The target was the Rieske iron-sulfur subunit of the cytochrome bc1 complex from Propionibacteriaceae, a protein that relays electrons in respiration. Its site centered on cysteine- and histidine-bearing loops and the strands beside them, faced by two helices of a 90-residue minibinder.

Target sequence: MSPTRRTILRGGLGIAALATGAALTGCSGGGSSQGVGPSAPATIDADQVPVGGGAVLGKKAGFVVTQPTKGSYKAFSAVCPHAGCDVSKVADGQIICPCHGSRFKITDGSVVQGPATSGLGSAKVTVEGSTLKVSA

Starting binder: SNREFVQELMIEYFDEKLKHAEKLSKKYGLKDEKLKIKFMTEVNTHGAKLMDKLELEAESMTEEEIEKEFKKYVEENKKYMEEMMKKFAQ

Folding the sequences together gives this model.
Amino acid sequence: MSPTRRTILRGGLGIAALATGAALTGCSGGGSSQGVGPSAPATIDADQVPVGGGAVLGKKAGFVVTQPTKGSYKAFSAVCPHAGCDVSKVADGQIICPCHGSRFKITDGSVVQGPATSGLGSAKVTVEGSTLKVSA
Amino acid sequence: SNREFVQELMIEYFDEKLKHAEKLSKKYGLKDEKLKIKFMTEVNTHGAKLMDKLELEAESMTEEEIEKEFKKYVEENKKYMEEMMKKFAQ
Repeated sequence: MSPTRRTILRGGLGIAALATGAALTGCSGGGSSQGVGPSAPATIDADQVPVGGGAVLGKKAGFVVTQPTKGSYKAFSAVCPHAGCDVSKVADGQIICPCHGSRFKITDGSVVQGPATSGLGSAKVTVEGSTLKVSA
Repeated sequence: SNREFVQELMIEYFDEKLKHAEKLSKKYGLKDEKLKIKFMTEVNTHGAKLMDKLELEAESMTEEEIEKEFKKYVEENKKYMEEMMKKFAQ
């Protein structure tokens, strides 16, 4: 997307200055803390979450859902506490962040392998028929 | 954003890092799983320190500058992995 399409010149120089100021005041300093929380609620079919494994939901700052034992589901924030990368997969009974290689337990999100020193944030999962509903 | 670009580079390197660690563990005979975890924790903690400056400064850099610095990180991490594998496999 190139700003050289002159759209800025036609509609926006005065607005761009005010919008820039408003955008700055609309950041974390002036905004509601509700906008900084985890991803919106998500759903996944229960058959997508293997026993002894899990699945990652959402594209950015989403969730990971695990099934440590049959019928027992757990959910966590996908945001790795080390540097804020998203965990990308569940393999070999562990939740894996690919940025620096941290690994977490599927049972409670605690650290198995650093450099992370704290576990994944908790999230809620409820079973609704054949669907899992996941939220912060 | 350039922060997302750095993360994409780290994700791409992740598989190569695991393959290299596996090759080294076979070469030097490291089989103990608890010791492999300690080895990987050490390597990954060191690698994160190498990346600290790039991750903080990425938004003020071009993508070409980021790729250049990331390539340096990859080469230094490869050297460190072999150094640490030799120590852990003793």

Every structure and binding effect described here was computed, not measured. Each variant was built on the incumbent, the best design so far, and compared with it.

## Variant 1

Tyr13Phe/Phe14Met changed the binder's first helix, where Tyr13 had no steady contact and Phe14 packed against the target's Ile96 and Pro98. Introducing the pair decreased predicted affinity. The binder shifted, Phe13 remained unengaged, and Met14 met the target's Gly101 instead. A flexible methionine probably covered the hydrophobic patch less well than a ring.

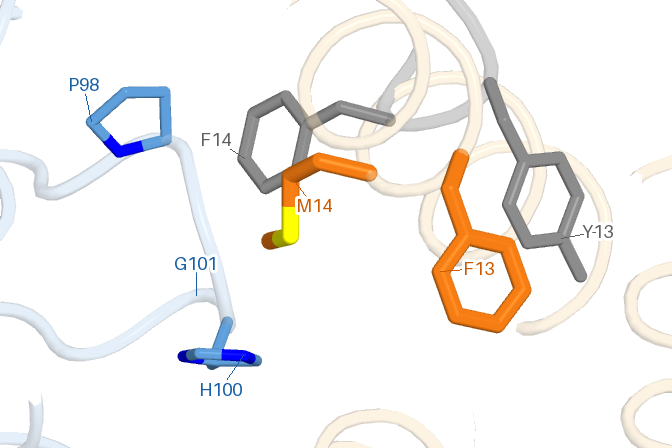
Phe14Met and Tyr13Phe near target Pro98, His100 and Gly101, with the old binder overlaid on the new pose; old side chains are gray, new ones orange and target residues blue. Dashes in these pictures mark polar contacts in a single prediction; only those that persist from model to model count as bonds in the text.

## Variant 2

Ile11Glu/Ile37Arg/Ala48Ser/Glu55Ala altered residues touching the target's Pro98 (Ile11), Gln113 (Ile37) and His100 (Ala48 and Glu55). With these introduced, predicted affinity fell sharply. No reliable pose emerged, perhaps because three nonpolar contacts turned polar at once.

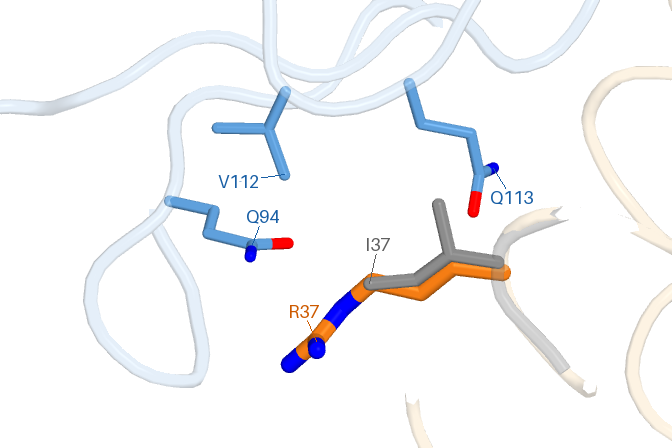
Ile37Arg placed on the earlier pose, beside target Gln94, Val112 and Gln113.

## Variant 3

Leu24Glu/Ile37Tyr paired a noncontacting first-helix position with second-helix Ile37, which rested on the target's Gln113. The binding prediction improved, making this the incumbent. In an adjusted pose, Tyr37 hydrogen-bonded to the target's Gln94 and packed against Gln94, Val112 and Gln113. Its reach and hydroxyl likely helped, though the still unengaged position 24 was not tested separately.

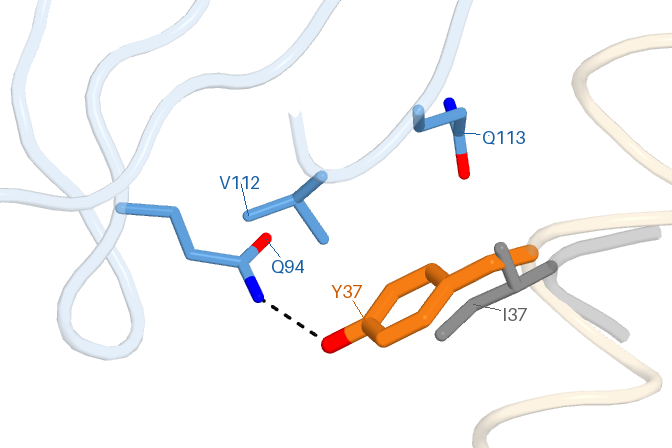
Ile37Tyr with target Gln94, Val112 and Gln113.

## Variant 4

Lys36Ser/Tyr37Leu replaced that tyrosine and a neighbor that grazed the target's Gln113. The swap gave a much weaker predicted binder, without a trustworthy pose. Leucine lacks both the ring and the hydroxyl, a plausible cause.

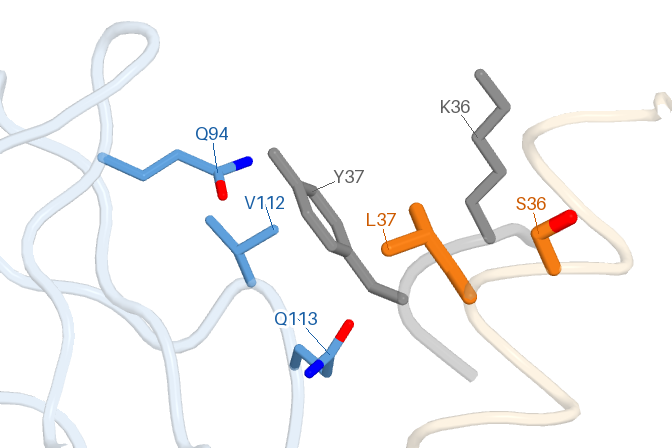
Tyr37Leu and Lys36Ser near target Gln94, Val112 and Gln113.

## Variant 5

In Met10Phe/Leu18Phe, both on the first helix, Met10 had packed against the target's Cys99 and His100, while Leu18 had brushed Arg103. These mutations greatly decreased predicted affinity. Phe18 rested on Arg103, but Phe10 found no steady partner, and the shifted binder lost Gln7's contacts. A rigid ring may have fitted position 10 poorly.

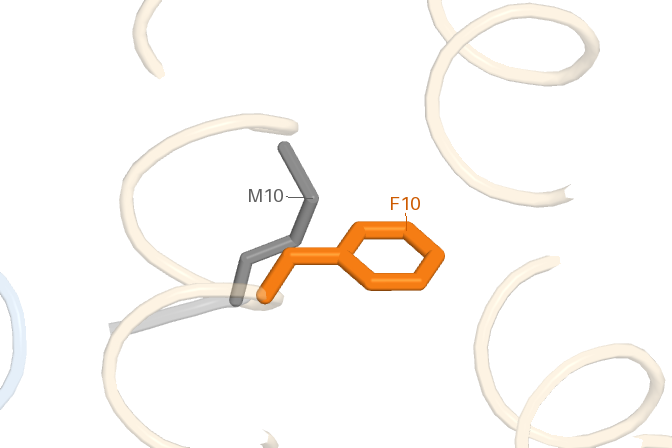
Met10Phe, with the old binder overlaid on the new pose and no target residue close enough to draw.

## Variant 6

Phe14Tyr/Ala48Tyr enlarged residues lying against the target's Ile96 and Pro98 (Phe14) and His100 (Ala48). Modelled affinity dropped steeply. Yet Tyr14 kept its packing and hydrogen-bonded to the target's Arg103, while Tyr48 touched His82 and His100. These contacts did not explain the loss, although extra bulk at 48 may have forced the accompanying shift in pose.

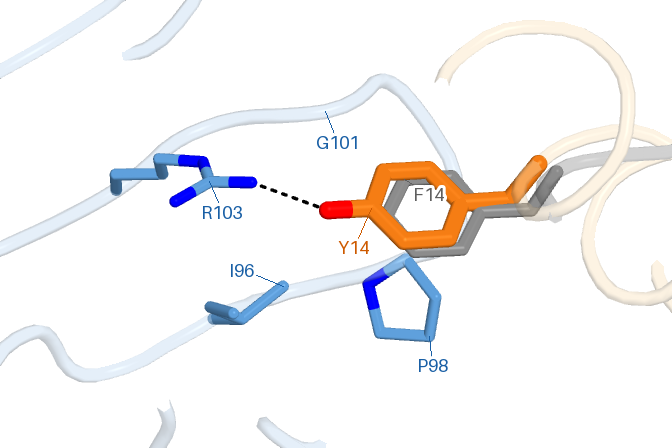
Phe14Tyr with target Ile96, Pro98, Gly101 and Arg103, the old binder overlaid on the new pose.

## Variant 7

Met10Lys/Lys17Gln changed the methionine on the target's Cys99 and His100, plus a lysine skimming His100 and Gly101. Predicted binding weakened greatly, and the pose became uncertain. Burying a positive charge against that loop could have been costly.

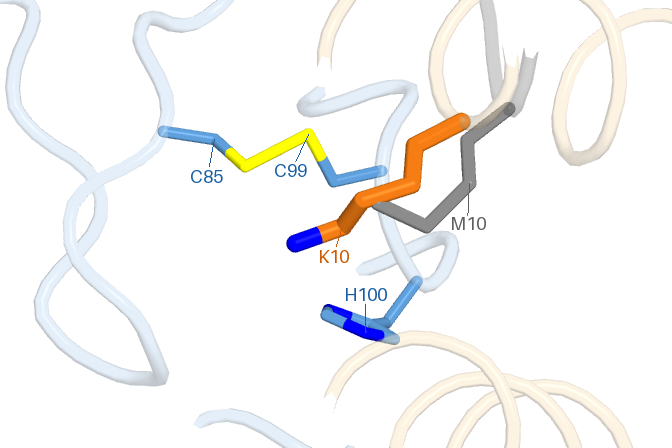
Met10Lys placed on the earlier pose, beside target Cys85, Cys99 and His100.

## Variant 8

Tyr37Ile/Thr45Tyr removed the tyrosine bonded to the target's Gln94 and added one where Thr45 had grazed Pro115. The result was a weaker predicted binder. It moved, with Tyr45 packing on Pro115 and Ile37 retaining only Gln113. The new packing apparently could not repay the loss of Gln94 and Val112.

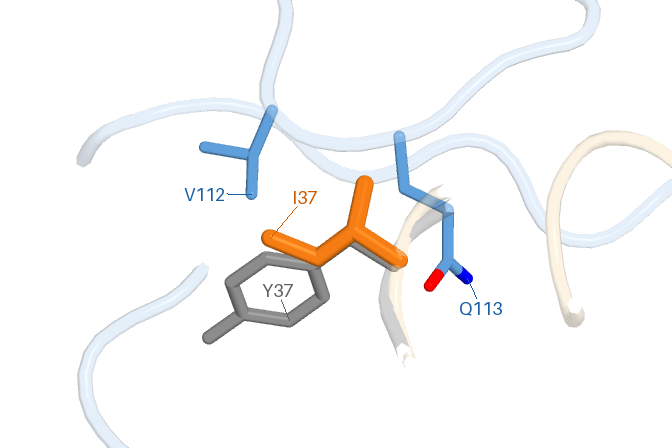
Tyr37Ile with target Val112 and Gln113, the old binder overlaid on the new pose.

## Variant 9

Met10Phe/Phe14Leu/Ser25Phe/Tyr37Lys altered noncontacting Ser25 and the residues on the target's Cys99 and His100 (Met10), Ile96 and Pro98 (Phe14), and Gln94, Val112 and Gln113 (Tyr37). Introducing them sharply lowered predicted affinity. No dependable pose remained, probably because both helices lost anchors.

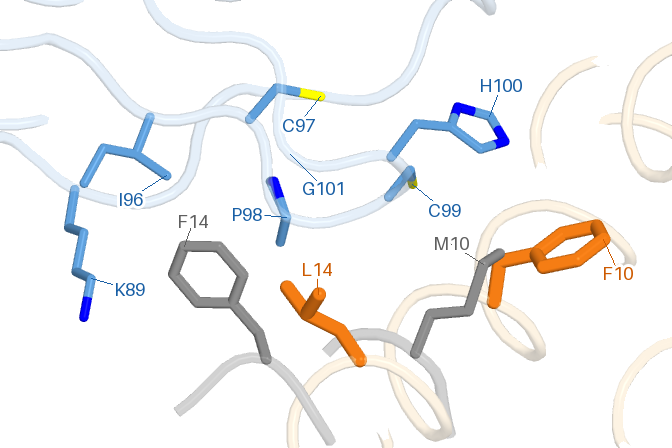
Phe14Leu and Met10Phe near target Lys89 and the stretch from Ile96 to Gly101.

## Variant 10

Gln7Glu/Asp15Lys/Lys17Gln/Tyr37Ile changed Gln7, which lay on the target's Cys85 and Cys99, Asp15, which brushed Lys89, and the lightly engaged Lys17, along with the Gln94-bonded tyrosine. Computed affinity plunged, with no convincing pose. Losing the tyrosine and putting lysine near the target's Lys89 were both plausible causes.

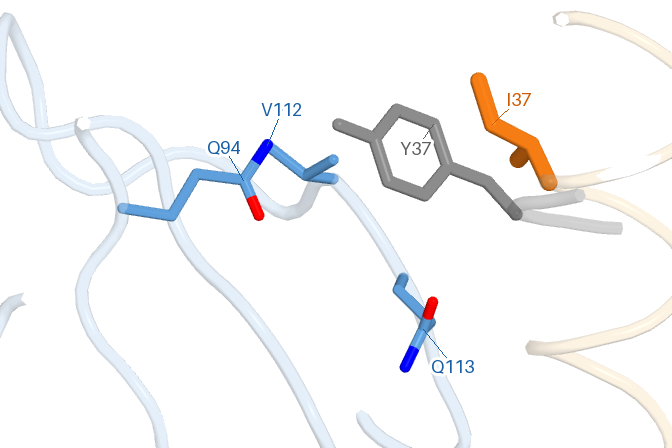
Tyr37Ile placed on the earlier pose, beside target Gln94, Val112 and Gln113.

## Variant 11

Met10Gln/Tyr13His/Lys17Tyr/Leu18Glu reworked the first helix. Met10 had packed on the target's Cys99 and His100, Tyr13 was free, Lys17 skimmed His100 and Gly101, and Leu18 grazed Arg103. The binding prediction improved, and all four were carried forward.

Gln10 hydrogen-bonded to the target's Cys99 backbone and His100, and Glu18 formed a salt bridge with Arg103. His13 and Tyr17 made no lasting contact. As the pose shifted, the binder's Asn44 gained a hydrogen bond to the Gly114 backbone, while Glu55 lost its bond to His100. Matching polar partners likely drove the gain, though no mutation was isolated.

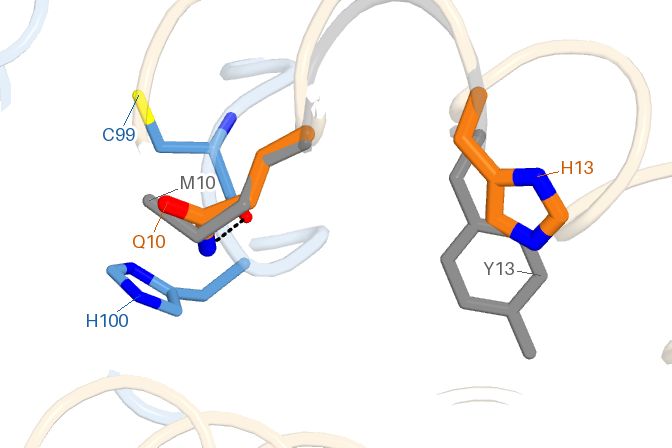
Met10Gln and Tyr13His near target Cys99 and His100, with the old binder overlaid on the new pose.

## Variant 12

Gln10Val/Met40His replaced that hydrogen-bonding glutamine and a second-helix methionine resting on the target's Gln113. The swap left a far weaker predicted binder. In a shifted pose, His40 still touched Gln113, but Val10 merely packed on Cys99. Valine's side chain cannot hydrogen-bond, making it the likelier culprit.

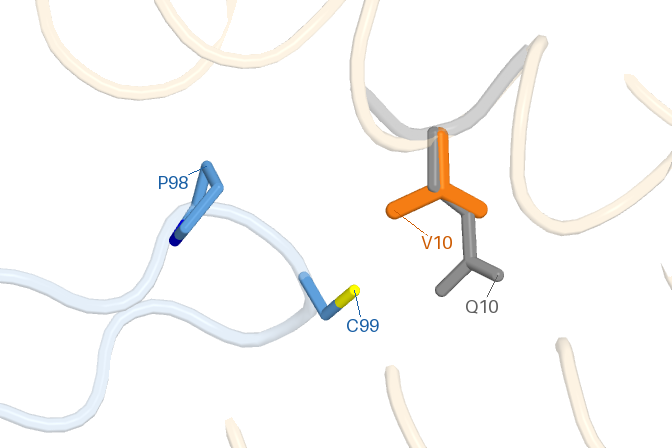
Gln10Val with target Pro98 and Cys99, the old binder overlaid on the new pose.

## Variant 13

Glu4Thr/Glu12Tyr/Glu18Lys/Met40Ile changed two glutamates without steady partners, Glu18 opposite the target's Arg103, and Met40 on Gln113. These mutations strongly reduced predicted affinity, and the binder could not be placed reliably. Reversing the charge at 18 presumably turned attraction into repulsion.

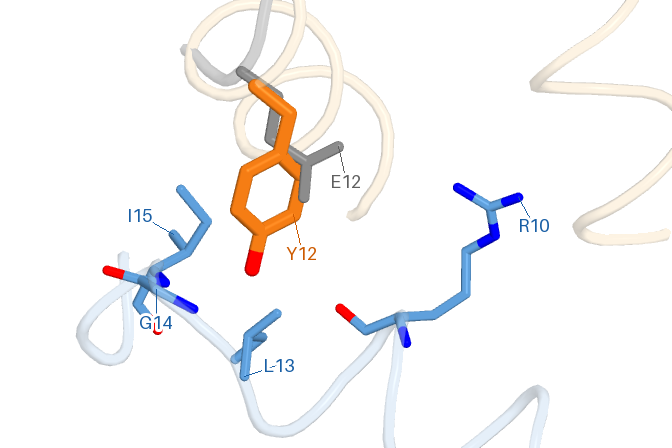
Glu12Tyr placed on the earlier pose, near target Arg10, Leu13, Gly14 and Ile15.

## Variant 14

Lys23Glu/Glu55Ile altered one position on each of the first two helices, neither then in steady contact with the target. Predicted affinity rose, and this became the incumbent. Neither new side chain engaged the target, so contacts offered no explanation.

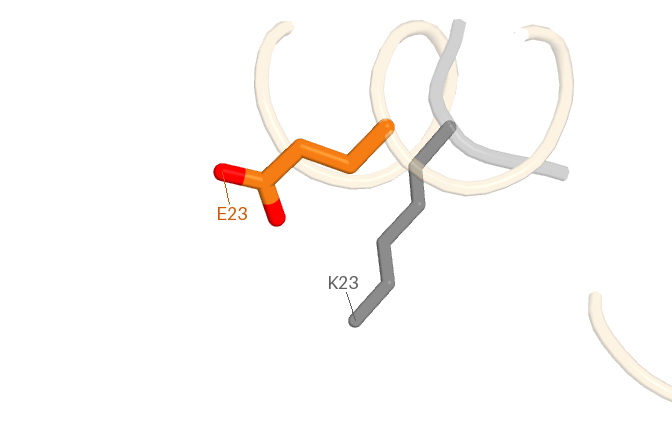
Lys23Glu, with no target residue close enough to draw.

## Variant 15

Phe5Leu/Glu8Trp/Asp15Lys/Glu16Leu changed noncontacting Phe5 and Glu16, plus Glu8, which touched the target's Leu9, and Asp15, by then salt-bridged to Lys89. Modelled binding weakened greatly. None of the replacements held a contact, and the displaced binder lost Gln7's packing and Gln10's bond to the target's His100. Breaking the salt bridge probably contributed.

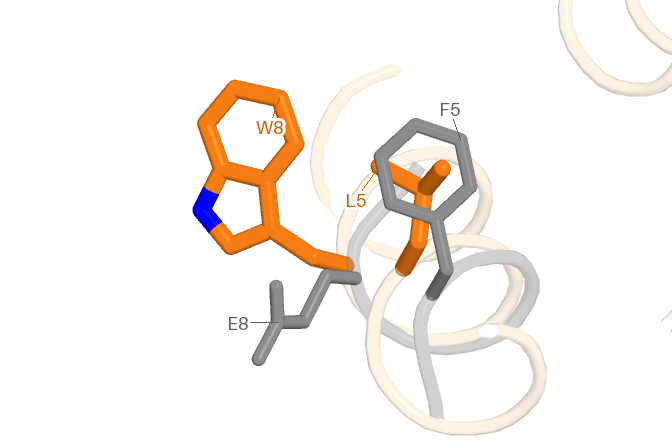
Glu8Trp and Phe5Leu, with the old binder overlaid on the new pose and no target residue close enough to draw.

## Variant 16

Glu8Tyr/Glu18Leu/His20Glu/Tyr37Val altered noncontacting His20 and the partners of the target's Leu9 (Glu8), Arg103 (Glu18) and Gln94 (Tyr37). The swap produced a much weaker predicted binder. After a shift, Tyr8 packed on the target's Ile8, Leu18 only brushed Arg103, and Val37 kept just Gln113. Losing a polar anchor on each helix likely outweighed the new contact.

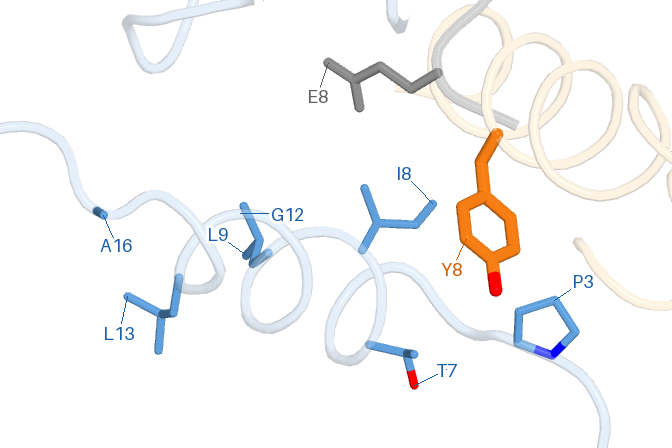
Glu8Tyr near target Thr7, Ile8, Leu9, Gly12 and Leu13.

## The final design

Variant 14 was the best overall, with a confidently modelled interface and far better predicted binding than the start. It carried Met10Gln/Tyr13His/Lys17Tyr/Leu18Glu/Lys23Glu/Leu24Glu/Ile37Tyr/Glu55Ile.

Final binder: SNREFVQELQIEHFDEYEKHAEEESKKYGLKDEKLKYKFMTEVNTHGAKLMDKLILEAESMTEEEIEKEFKKYVEENKKYMEEMMKKFAQ

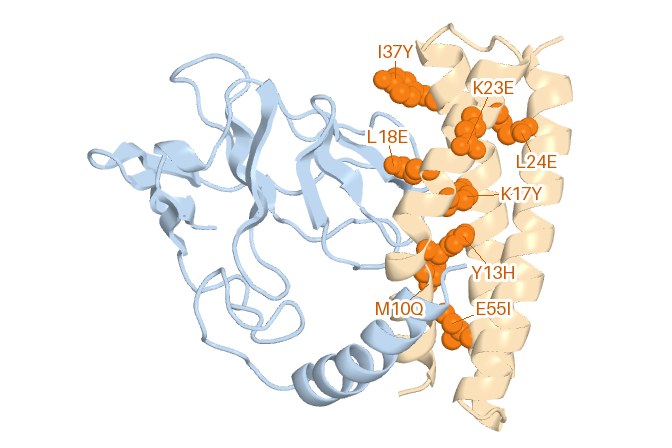
The final complex, with the target pale blue, the binder pale orange and side chains that differ from the start as orange spheres.

## What this target wants

On the binder's first helix, the predictions favored glutamine at 10 to hydrogen-bond with the target's Cys99 and His100, and nonpolar Ile11 and Phe14 over the patch around Pro98. Gln7 covered the target's Cys85 and Cys99, while acids at 15 and 18 paired with Lys89 and Arg103.

On the second helix, they favored tyrosine at 37, spanning the target's Gln94, Val112 and Gln113. Met40 packed on Gln113, and small Ala48 on His100. Thr41 and Asn44, never mutated, hydrogen-bonded to the target's loop backbone.

Because mutations always came in groups, the warnings are inferences. The predictions disfavored lysine at 15 or 18, phenylalanine, lysine or valine at 10, replacing Phe14 or Ala48, and trading Tyr37 for an aliphatic or basic side chain.